# Fitting an antibody Fv to a PadR-family regulator

This site asks a binder to cover exposed rings while accommodating the positive charges beside them. Its helices present phenylalanine, proline and histidine, and its strands place a tryptophan among arginine and lysine side chains, which are costly to remove from water without a polar partner. The target is a PadR-family transcriptional regulator from Acidobacteriota.

Target sequence: MATNESDLVQGTLDVLILKALALQELHGMGISRRIGQMTNGAFDVKPGSLFPALHRMEEAGWLTSNWGQAETNRRAKFYALTKTGRKQLRTETERWARISFAMGAALGIGQEAL

Starting Fv: VH: EVQLQESGPSLVKPSQTLSLTCSVTGDSRKSKEGSWIRKFPGNKLEYMGYILPSGNTGYHPSLKSRISITRDTSKNQHYLQLSSVTTEDTATYYCANNGLDYWGEGTLVTVSA VL: DIVLTQSPATLSVTPGDSVSLSCRASQSVDALIHWYQQKSHESPRLLIKYGSFRLSGIPSRFSGSGSGTDFTLSINSVETEDFGMYFCQQDHGNLLTFGGGTKLEIK

A model of the two together, with the target as the first chain:
């Protein structure tokens, strides 16, 4: 079931954006589509949440951007991870791995009790 | 900080080509791109066109046959040429970066016989 | 072309009043709407990006809201330095367009 961005746990959107950009730079709606693909449709990130987050993350030094052309020669702002952004992605990935393991154990989802 | 400054003639005769220069200082990476905007008498703003870091351009449809935006990255400048001007082209011309967060001071160009 | 319609054309207020300026787009602009202030004999000054993101150095009395096609710039408790022109601008795809502007003037 897809949820809108207002239902996201704090910080989840930033991590999904970082992951969406891990292998390639993308323009904003490309990032939204990639998040949908990565999460099997569980998240449908709306423009009203996506673009402010991209701006904030660029100001934080996690992303850089450059103007380029999307398909059909339409201009679009493309985003890429910085070195700091890649470090942040690794940090958040490790944090989420610990959270997922702990919650799985506590809730009995797909694991034996510790 | 990025700073932009327009230069060129303040008076151009009808049918001539208006040529303006935008000089960019403060961040040479930002000098590879730019936009031109004009403000008509009566406070109407019109986005004229852009040049991307790749060198690709895009223009307002009504200007497409008369406009050229070019750059010289070695001088940190980009340029506007508008051919076959009429009195309807009288406006204040601004250069800016493509995000439109840094603007030049603007230069008034009057087209009159 | 994406047409941006701003209303009202002129808004006369007393310092201390709170106001809302409307920008309506002819089609969705994917939150790529930005707000500018332009005072007499000055260049436009960017206030708000992406509908609601206030830039550093912009007073907190300015805020932006809206989605889809309907966007609002709000000024809580107008100050004397706020009088001037306000423009919205869309950055959706091919070519940028501006609204016709709202003049904020002293009553």
């Amino acid at each position: 079931m897809a949820t809108n961005e207002s239902d996201l746990v704090q910080g989840t959107l930033d991590v999904l954006i970082l992951k969406a950009l891990a292998l390639q730079e993308l323009h904003g709606m490309g990032i939204s589509r990639r998040i949908g693909q990565m999460t099997n449709g569980a998240f449908d990130v709306k423009p009203g949440s996506l673009f402010p987050a991209l701006h904030r993350m660029e100001e934080a030094g996690w992303l850089t951007s450059n103007w380029g052309q999307a398909e059909t020669n339409r201009r679009a702002k493309f985003y890429a991870l910085t070195k700091t952004g890649r470090k942040q992605l690794r940090t958040e990935t490790e944090r989420w791995a610990r959270i997922s393991f702990a919650m799985g154990a506590a809730l009995g989802i797909g694991q034996e009790a510790l | 900080e990025v700073q932009l400054q327009e230069s060129g003639p303040s008076l151009v005769k009808p049918s001539q080509t208006l040529s303006l220069t935008c000089s960019v200082t403060g961040d040479s990476r930002k000098s590879k791109e730019g936009s031109w905007i004009r403000k008509f008498p009566g406070n109407k703003l019109e986005y004229m066109g852009y040049i991307l870091p790749s060198g690709n351009t895009g223009y307002h449809p009504s200007l497409k046959s008369r406009i050229s935006i070019t750059r010289d990255t070695s001088k940190n400048q980009h340029y506007l040429q508008l051919s076959s001007v009429t009195t309807e082209d009288t406006a204040t011309y601004y250069c800016a970066n493509n995000g439109l967060d840094y603007w030049g001071e603007g230069t008034l160009v009057t087209v009159s016989a | 072309d994406i047409v941006l319609t701003q209303s009202p054309a002129t808004l006369s207020v007393t310092p201390g009043d709170s106001v809302s300026l409307s920008c309506r787009a002819s089609q969705s602009v994917d939150a790529l709407i930005h707000w500018y202030q332009q005072k007499s004999h000055e260049s436009p000054r960017l206030l708000i990006k992406y509908g609601s993101f206030r830039l550093s150095g912009i007073p907190s009395r300015f805020s932006g809201s809206g989605s889809g096609t309907d966007f609002t710039l709000s000024i809580n408790s107008v100050e004397t330095e706020d009088f001037g022109m306000y423009f919205c601008q869309q950055d959706h795809g091919n070519l940028l367009t501006f609204g016709g502007g709202t003049k904020l003037e002293i009553k």

Every structure and outcome described here comes from computational prediction, and none is measured. Binder residues carry H: or L: for the heavy or light chain, and target residues have no prefix. Numbering is sequential along each chain. Each step modifies the working design, the best so far, and is compared with it.

## The loops facing the helices and strands

Step 1 makes H:G99→V/L:D30→V, and predicted binding is reduced. Beforehand, H:G99 in CDR-H3 grazes W67, and L:D30 in CDR-L1 rests against P47. Valine brings a branched, nonpolar side chain to both places. The variant cannot be placed reliably on the target, so its contacts are unknown, and the starting Fv remains the working design.

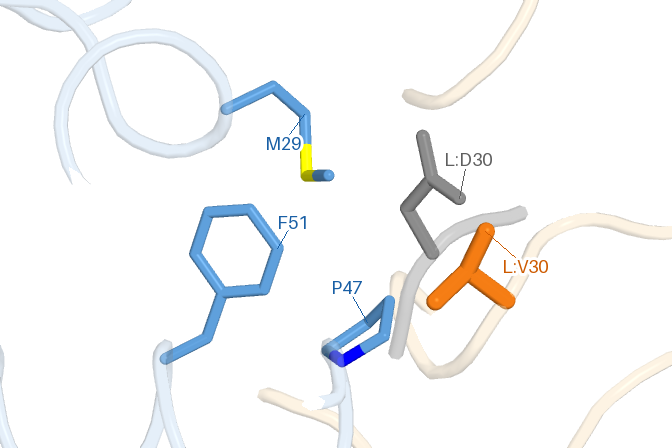
L:D30→V is overlaid on the earlier pose near M29, P47 and F51, with the old side chain gray, the new one orange and target residues blue. The close-ups each come from a single predicted structure, whose polar contacts are dashed; the text counts only contacts that most of the models share.

Step 2, H:L52→Y/L:D91→S, scores below the working design. H:L52 in CDR-H2 originally lies along W67, G68 and Q69, while L:D91 in CDR-L3 forms a salt bridge with R75. Serine cannot supply that charge and tyrosine may crowd the strand, but without a dependable pose both explanations are inferences.

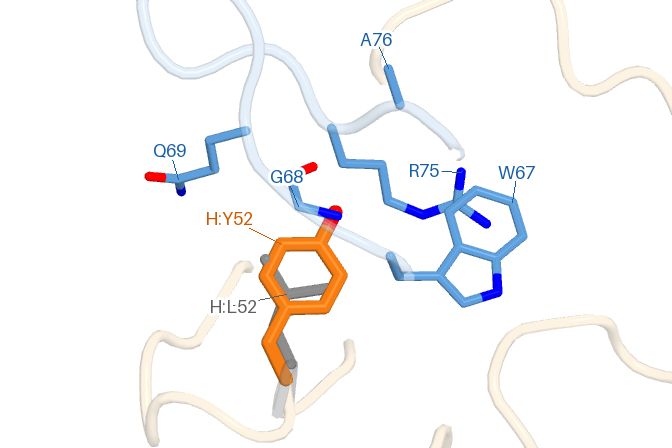
H:L52→Y is superimposed on the earlier pose beside W67, G68 and Q69.

In step 3, H:E33→W/L:K49→H is predicted to be deleterious. H:E33 in CDR-H1 only brushes W67, and the framework residue L:K49 sits near the similarly charged K77. Histidine might ease that repulsion, whereas tryptophan demands much more room than glutamate. No clear binding geometry emerges to separate their effects.

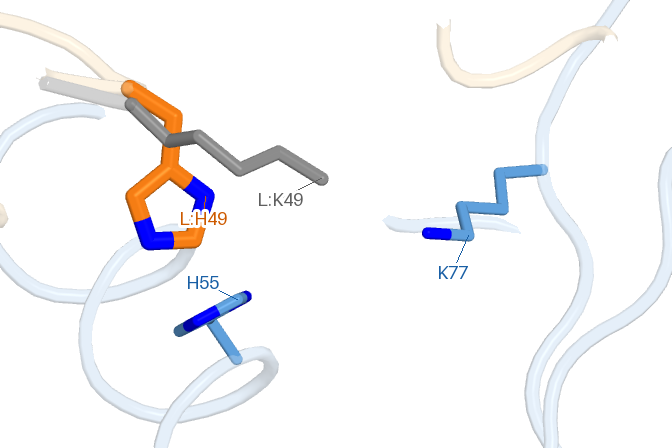
L:K49→H appears on the earlier pose with H55 and K77.

With L:D91→Y/L:L96→Q in step 4, the modelled interface deteriorates. Both original residues meet R75, the aspartate through charge and the leucine through packing. The variant's placement is uncertain, but removing the acid and making its neighbour polar plausibly leaves this arginine poorly accommodated.

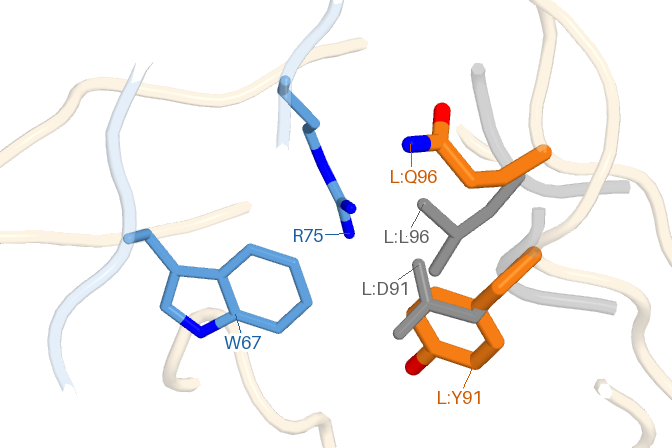
L:D91→Y/L:L96→Q is laid over the earlier pose near W67 and R75.

Step 5, H:L52→R/L:S52→Y, is inferior by the score. The leucine covers the W67 strand, whereas L:S52 in CDR-L2 has no consistent partner. Another positive charge may be unwelcome on a surface bearing R74 and R75, although the new complex is too uncertain to show this.

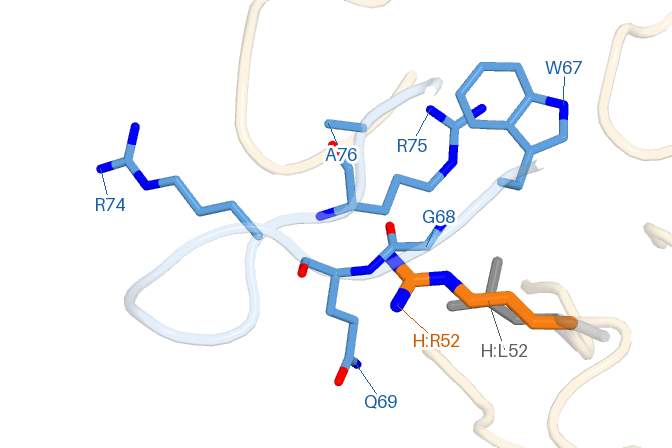
H:L52→R is set on the earlier pose among W67, Q69, R74 and R75.

Step 6 introduces H:G99→Q/L:D91→E, which reduces predicted binding. Glutamine adds bulk where glycine skims W67, and glutamate keeps the charge that pairs with R75 but extends it by one carbon. Salt bridges depend on geometry, so length could matter. No reliable pose results, however, and the glutamine could equally be responsible.

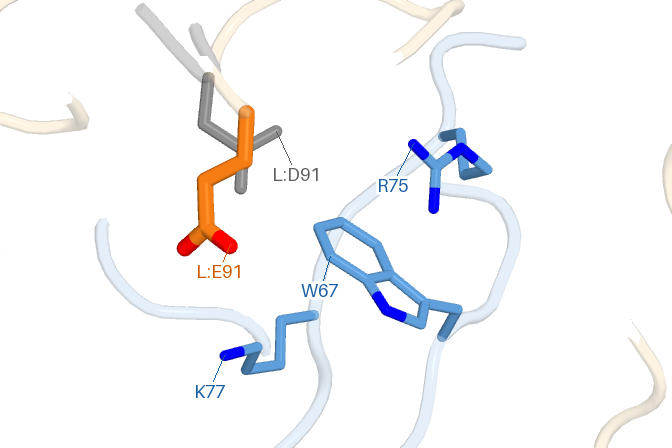
L:D91→E is shown with W67, R75 and K77.

L:G93→N/L:L96→R, step 7, scores below the working design. L:G93 has no stable contact, but L:L96 leans on R75, so arginine there would probably bring like charges together. Replacing glycine may also restrict the loop's backbone. The new contacts cannot be assigned.

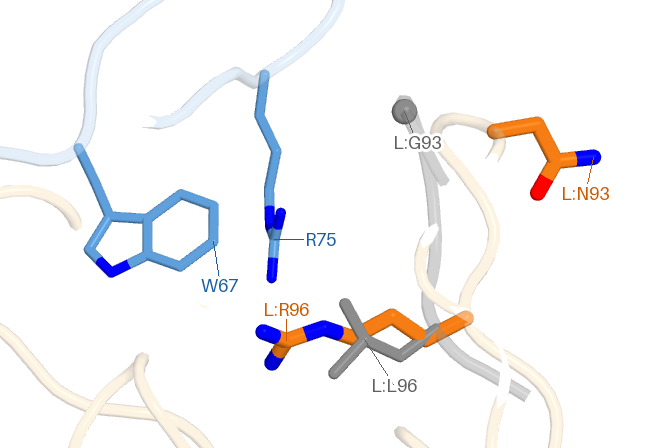
L:G93→N/L:L96→R is mapped onto the earlier pose beside W67 and R75.

Step 8 tries L:D30→F/L:D91→E and is predicted to be deleterious. A large ring replaces the acid against P47, and the partner of R75 is again lengthened, leaving no trustworthy pose. Every variant at L:D91 has lost ground, which suggests a preference for aspartate, though each also carries a second substitution.

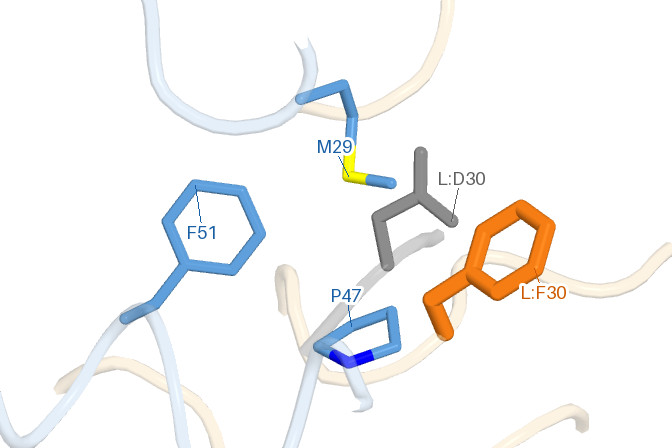
L:D30→F is overlaid on the earlier pose near M29, P47 and F51.

For step 9, H:L52→D/L:S52→D, predicted binding is reduced. Acids might seem suited to a basic site, but H:L52 covers the uncharged W67, G68 and Q69, and L:S52 holds no lasting contact. Lost nonpolar packing is a plausible cause, although the variant's position is unresolved. The working design is still the starting Fv.

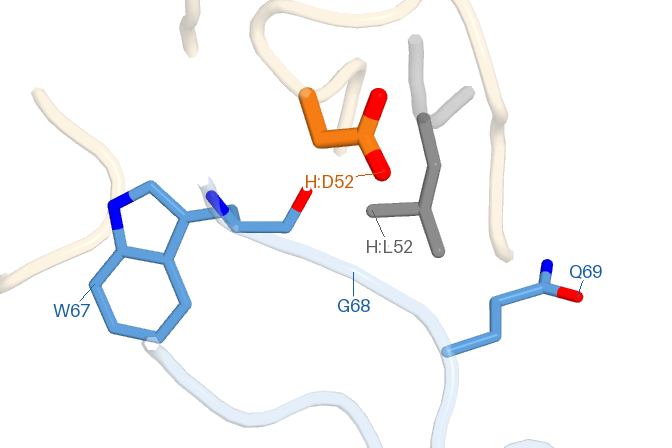
H:L52→D is shown beside W67, G68 and Q69.

## CDR-L3 at the arginines and CDR-L2 on the helix

Step 10 makes H:K32→R/L:H92→Y, and the modelled interface improves. Neither lysine nor arginine at H:32 engages the target steadily. L:H92 does not either, but L:Y92 gains a backbone hydrogen bond with R74. Tyrosine may help position the loop, although an indirect contribution from H:R32 cannot be excluded. Both substitutions enter the working design.

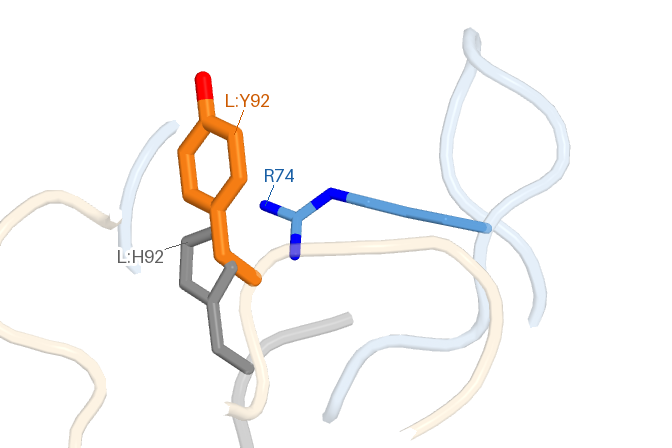
L:H92→Y is shown with R74.

Step 11, L:F53→V/L:L96→P, is superior by the score, and both substitutions are kept. Valine touches P52 and H55 as phenylalanine does, and proline preserves the packing against R75. Elsewhere, L:Y50 gains contact with H55, while L:K49 comes near the like charge of K77. Smaller side chains may let the light chain settle closer, but neither substitution can take sole credit.

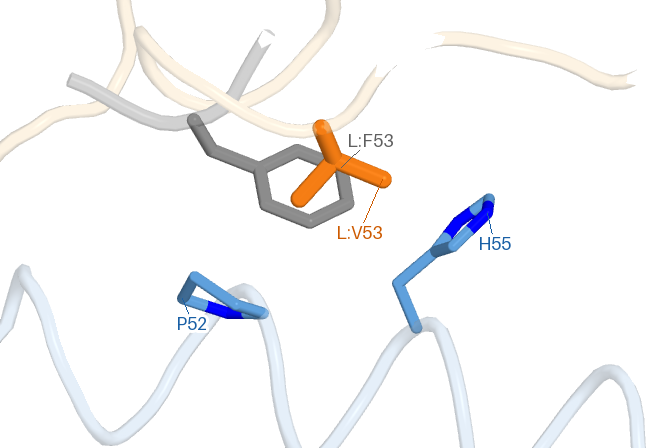
L:F53→V is shown against P52 and H55.

In step 12, H:N56→L/L:Y50→F scores below this new working design and is dropped. Leucine turns a glancing contact with Q69 into packing, and phenylalanine retains the tyrosine's contacts with F51 and H55. Both substitutions remove polar groups, but the contacts do not explain the loss.

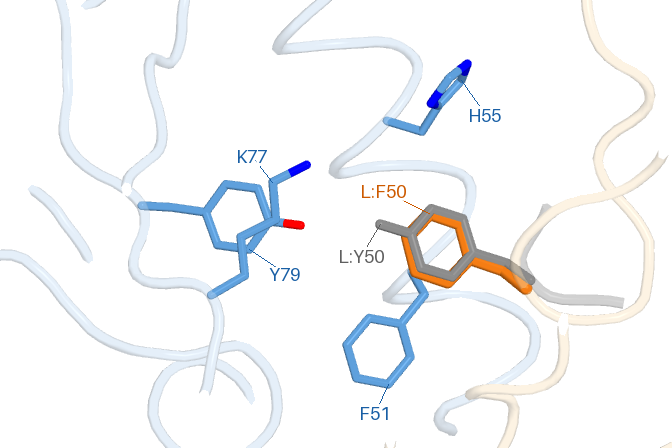
L:Y50→F appears among F51, H55, K77 and Y79.

## The surfaces around P47, F51 and W67

With H:E33→M/L:A31→I in step 13, predicted binding is greatly reduced. In the working design, H:E33 lies at the edge of W67 and the small L:A31 sits against P47. Isoleucine may be too large there, or the loss of the acid may matter, as it might in step 3. No credible pose is available to decide between them.

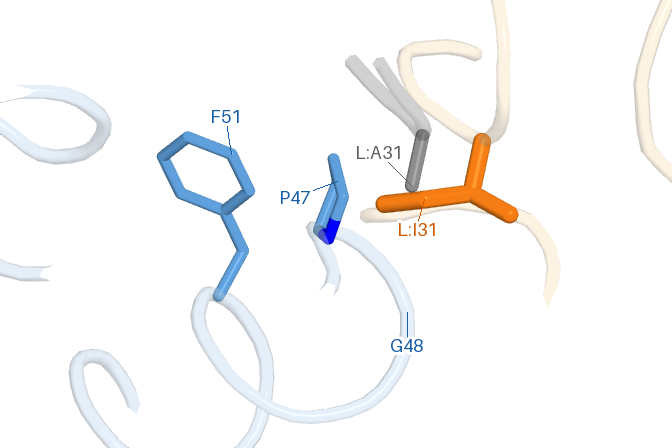
L:A31→I is shown with P47, G48 and F51.

Step 14 makes H:Y50→Q/L:Y50→W, and the modelled interface deteriorates sharply. H:Y50 supports R75, while L:Y50 lies against F51 and H55. Glutamine removes an aromatic face of the kind arginine often favors, and tryptophan may overfill the space by the helix. The variant cannot be positioned with confidence, so either could be the cause.

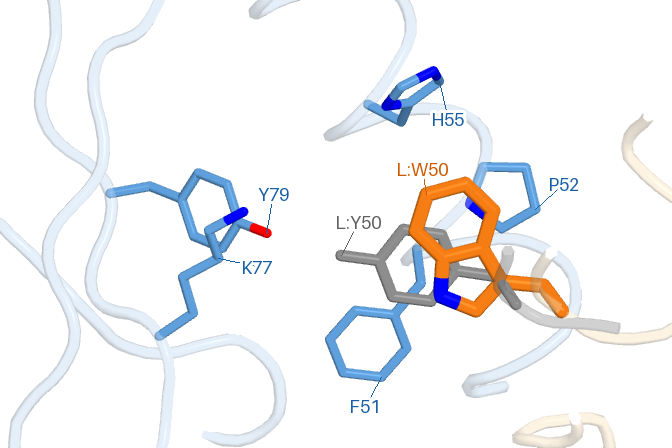
L:Y50→W is shown near F51, P52 and H55.

Step 15, H:L52→M/H:P53→Y, is predicted to be roughly neutral and is not adopted. Methionine keeps the packing on W67 and G68 and exchanges Q69 for R75. Tyrosine loses the proline's contact with W67, while H:N56 gains a hydrogen bond to Q69. These changes may offset one another, and a flexible nonpolar chain seems an acceptable stand-in for leucine.

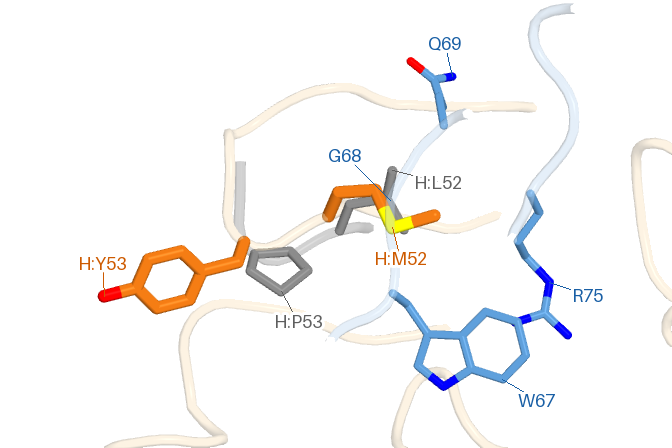
H:L52→M/H:P53→Y is shown with W67, G68, Q69 and R75.

After H:P53→S/L:A31→V in step 16, predicted binding is essentially unchanged, so the working design stays as it is. Serine loosens the contact with W67, valine reaches G48 and F51 as well as P47, and H:N56 again gains a hydrogen bond to Q69. Added contacts thus need not bring a net gain, perhaps because packing is given up elsewhere.

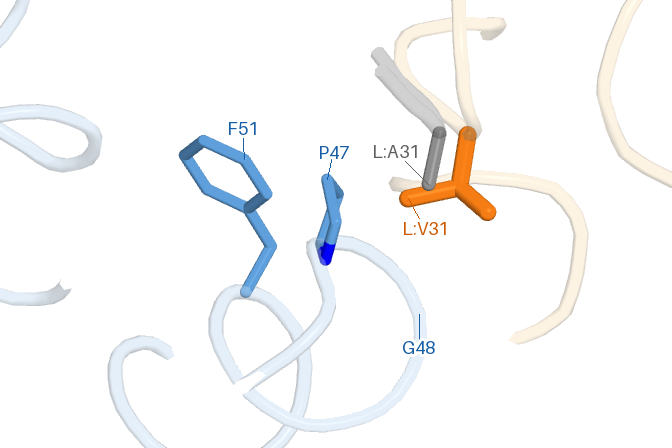
L:A31→V appears beside P47, G48 and F51.

Step 17 introduces H:N56→S/H:G99→D, and predicted binding is improved. Serine, like asparagine, only brushes Q69. Where glycine grazes W67, aspartate forms a hydrogen bond to it and a salt bridge with K77, although H:N98 loses a backbone hydrogen bond to R75. The new charge pair, unavailable to the valine and glutamine tried earlier, is the likeliest explanation, but it is not tested alone. Both substitutions are kept.

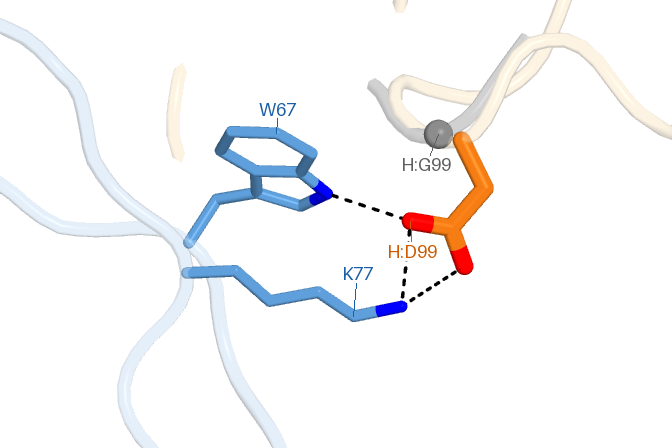
H:G99→D is shown with W67 and K77.

## The interface as a whole

The best design carries H:K32→R/H:N56→S/H:G99→D and L:F53→V/L:H92→Y/L:L96→P. It scores far above the starting Fv, and its interface is predicted with moderate confidence.

Final Fv: VH: EVQLQESGPSLVKPSQTLSLTCSVTGDSRKSREGSWIRKFPGNKLEYMGYILPSGSTGYHPSLKSRISITRDTSKNQHYLQLSSVTTEDTATYYCANNDLDYWGEGTLVTVSA VL: DIVLTQSPATLSVTPGDSVSLSCRASQSVDALIHWYQQKSHESPRLLIKYGSVRLSGIPSRFSGSGSGTDFTLSINSVETEDFGMYFCQQDYGNLPTFGGGTKLEIK

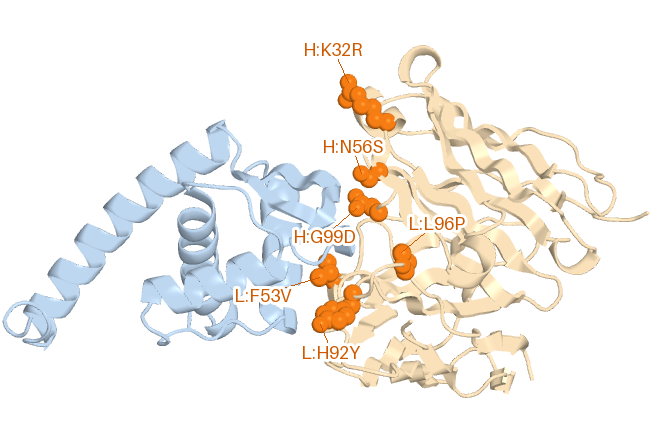
The final complex shows the target in pale blue and the binder in pale orange, with side chains that differ from the start as orange spheres.

On the strands, the predictions favor short acids placed directly against basic partners: L:D91 at R75 and H:D99 at K77, both also touching W67. Packing surrounds these charge pairs, with aromatic H:Y50 and compact L:P96 against R75, and H:L52, H:P53 and H:N98 against W67. Leucine or methionine appears to suit H:52, and tyrosine at L:92 accompanies a gain.

On the helices, they favor tyrosine at L:50 over F51, P52 and H55, flanked by the modest nonpolar side chains of L:V53 and L:L32. L:D30 and L:A31 cover P47, and valine also seems tolerated at L:31.

The predictions argue against replacing L:D91 or either Y50, putting arginine at L:96, putting a charge or an aromatic ring at H:52, and making H:E33 or L:D30 hydrophobic. Because every step changes two residues, each of these preferences is an inference from paired substitutions.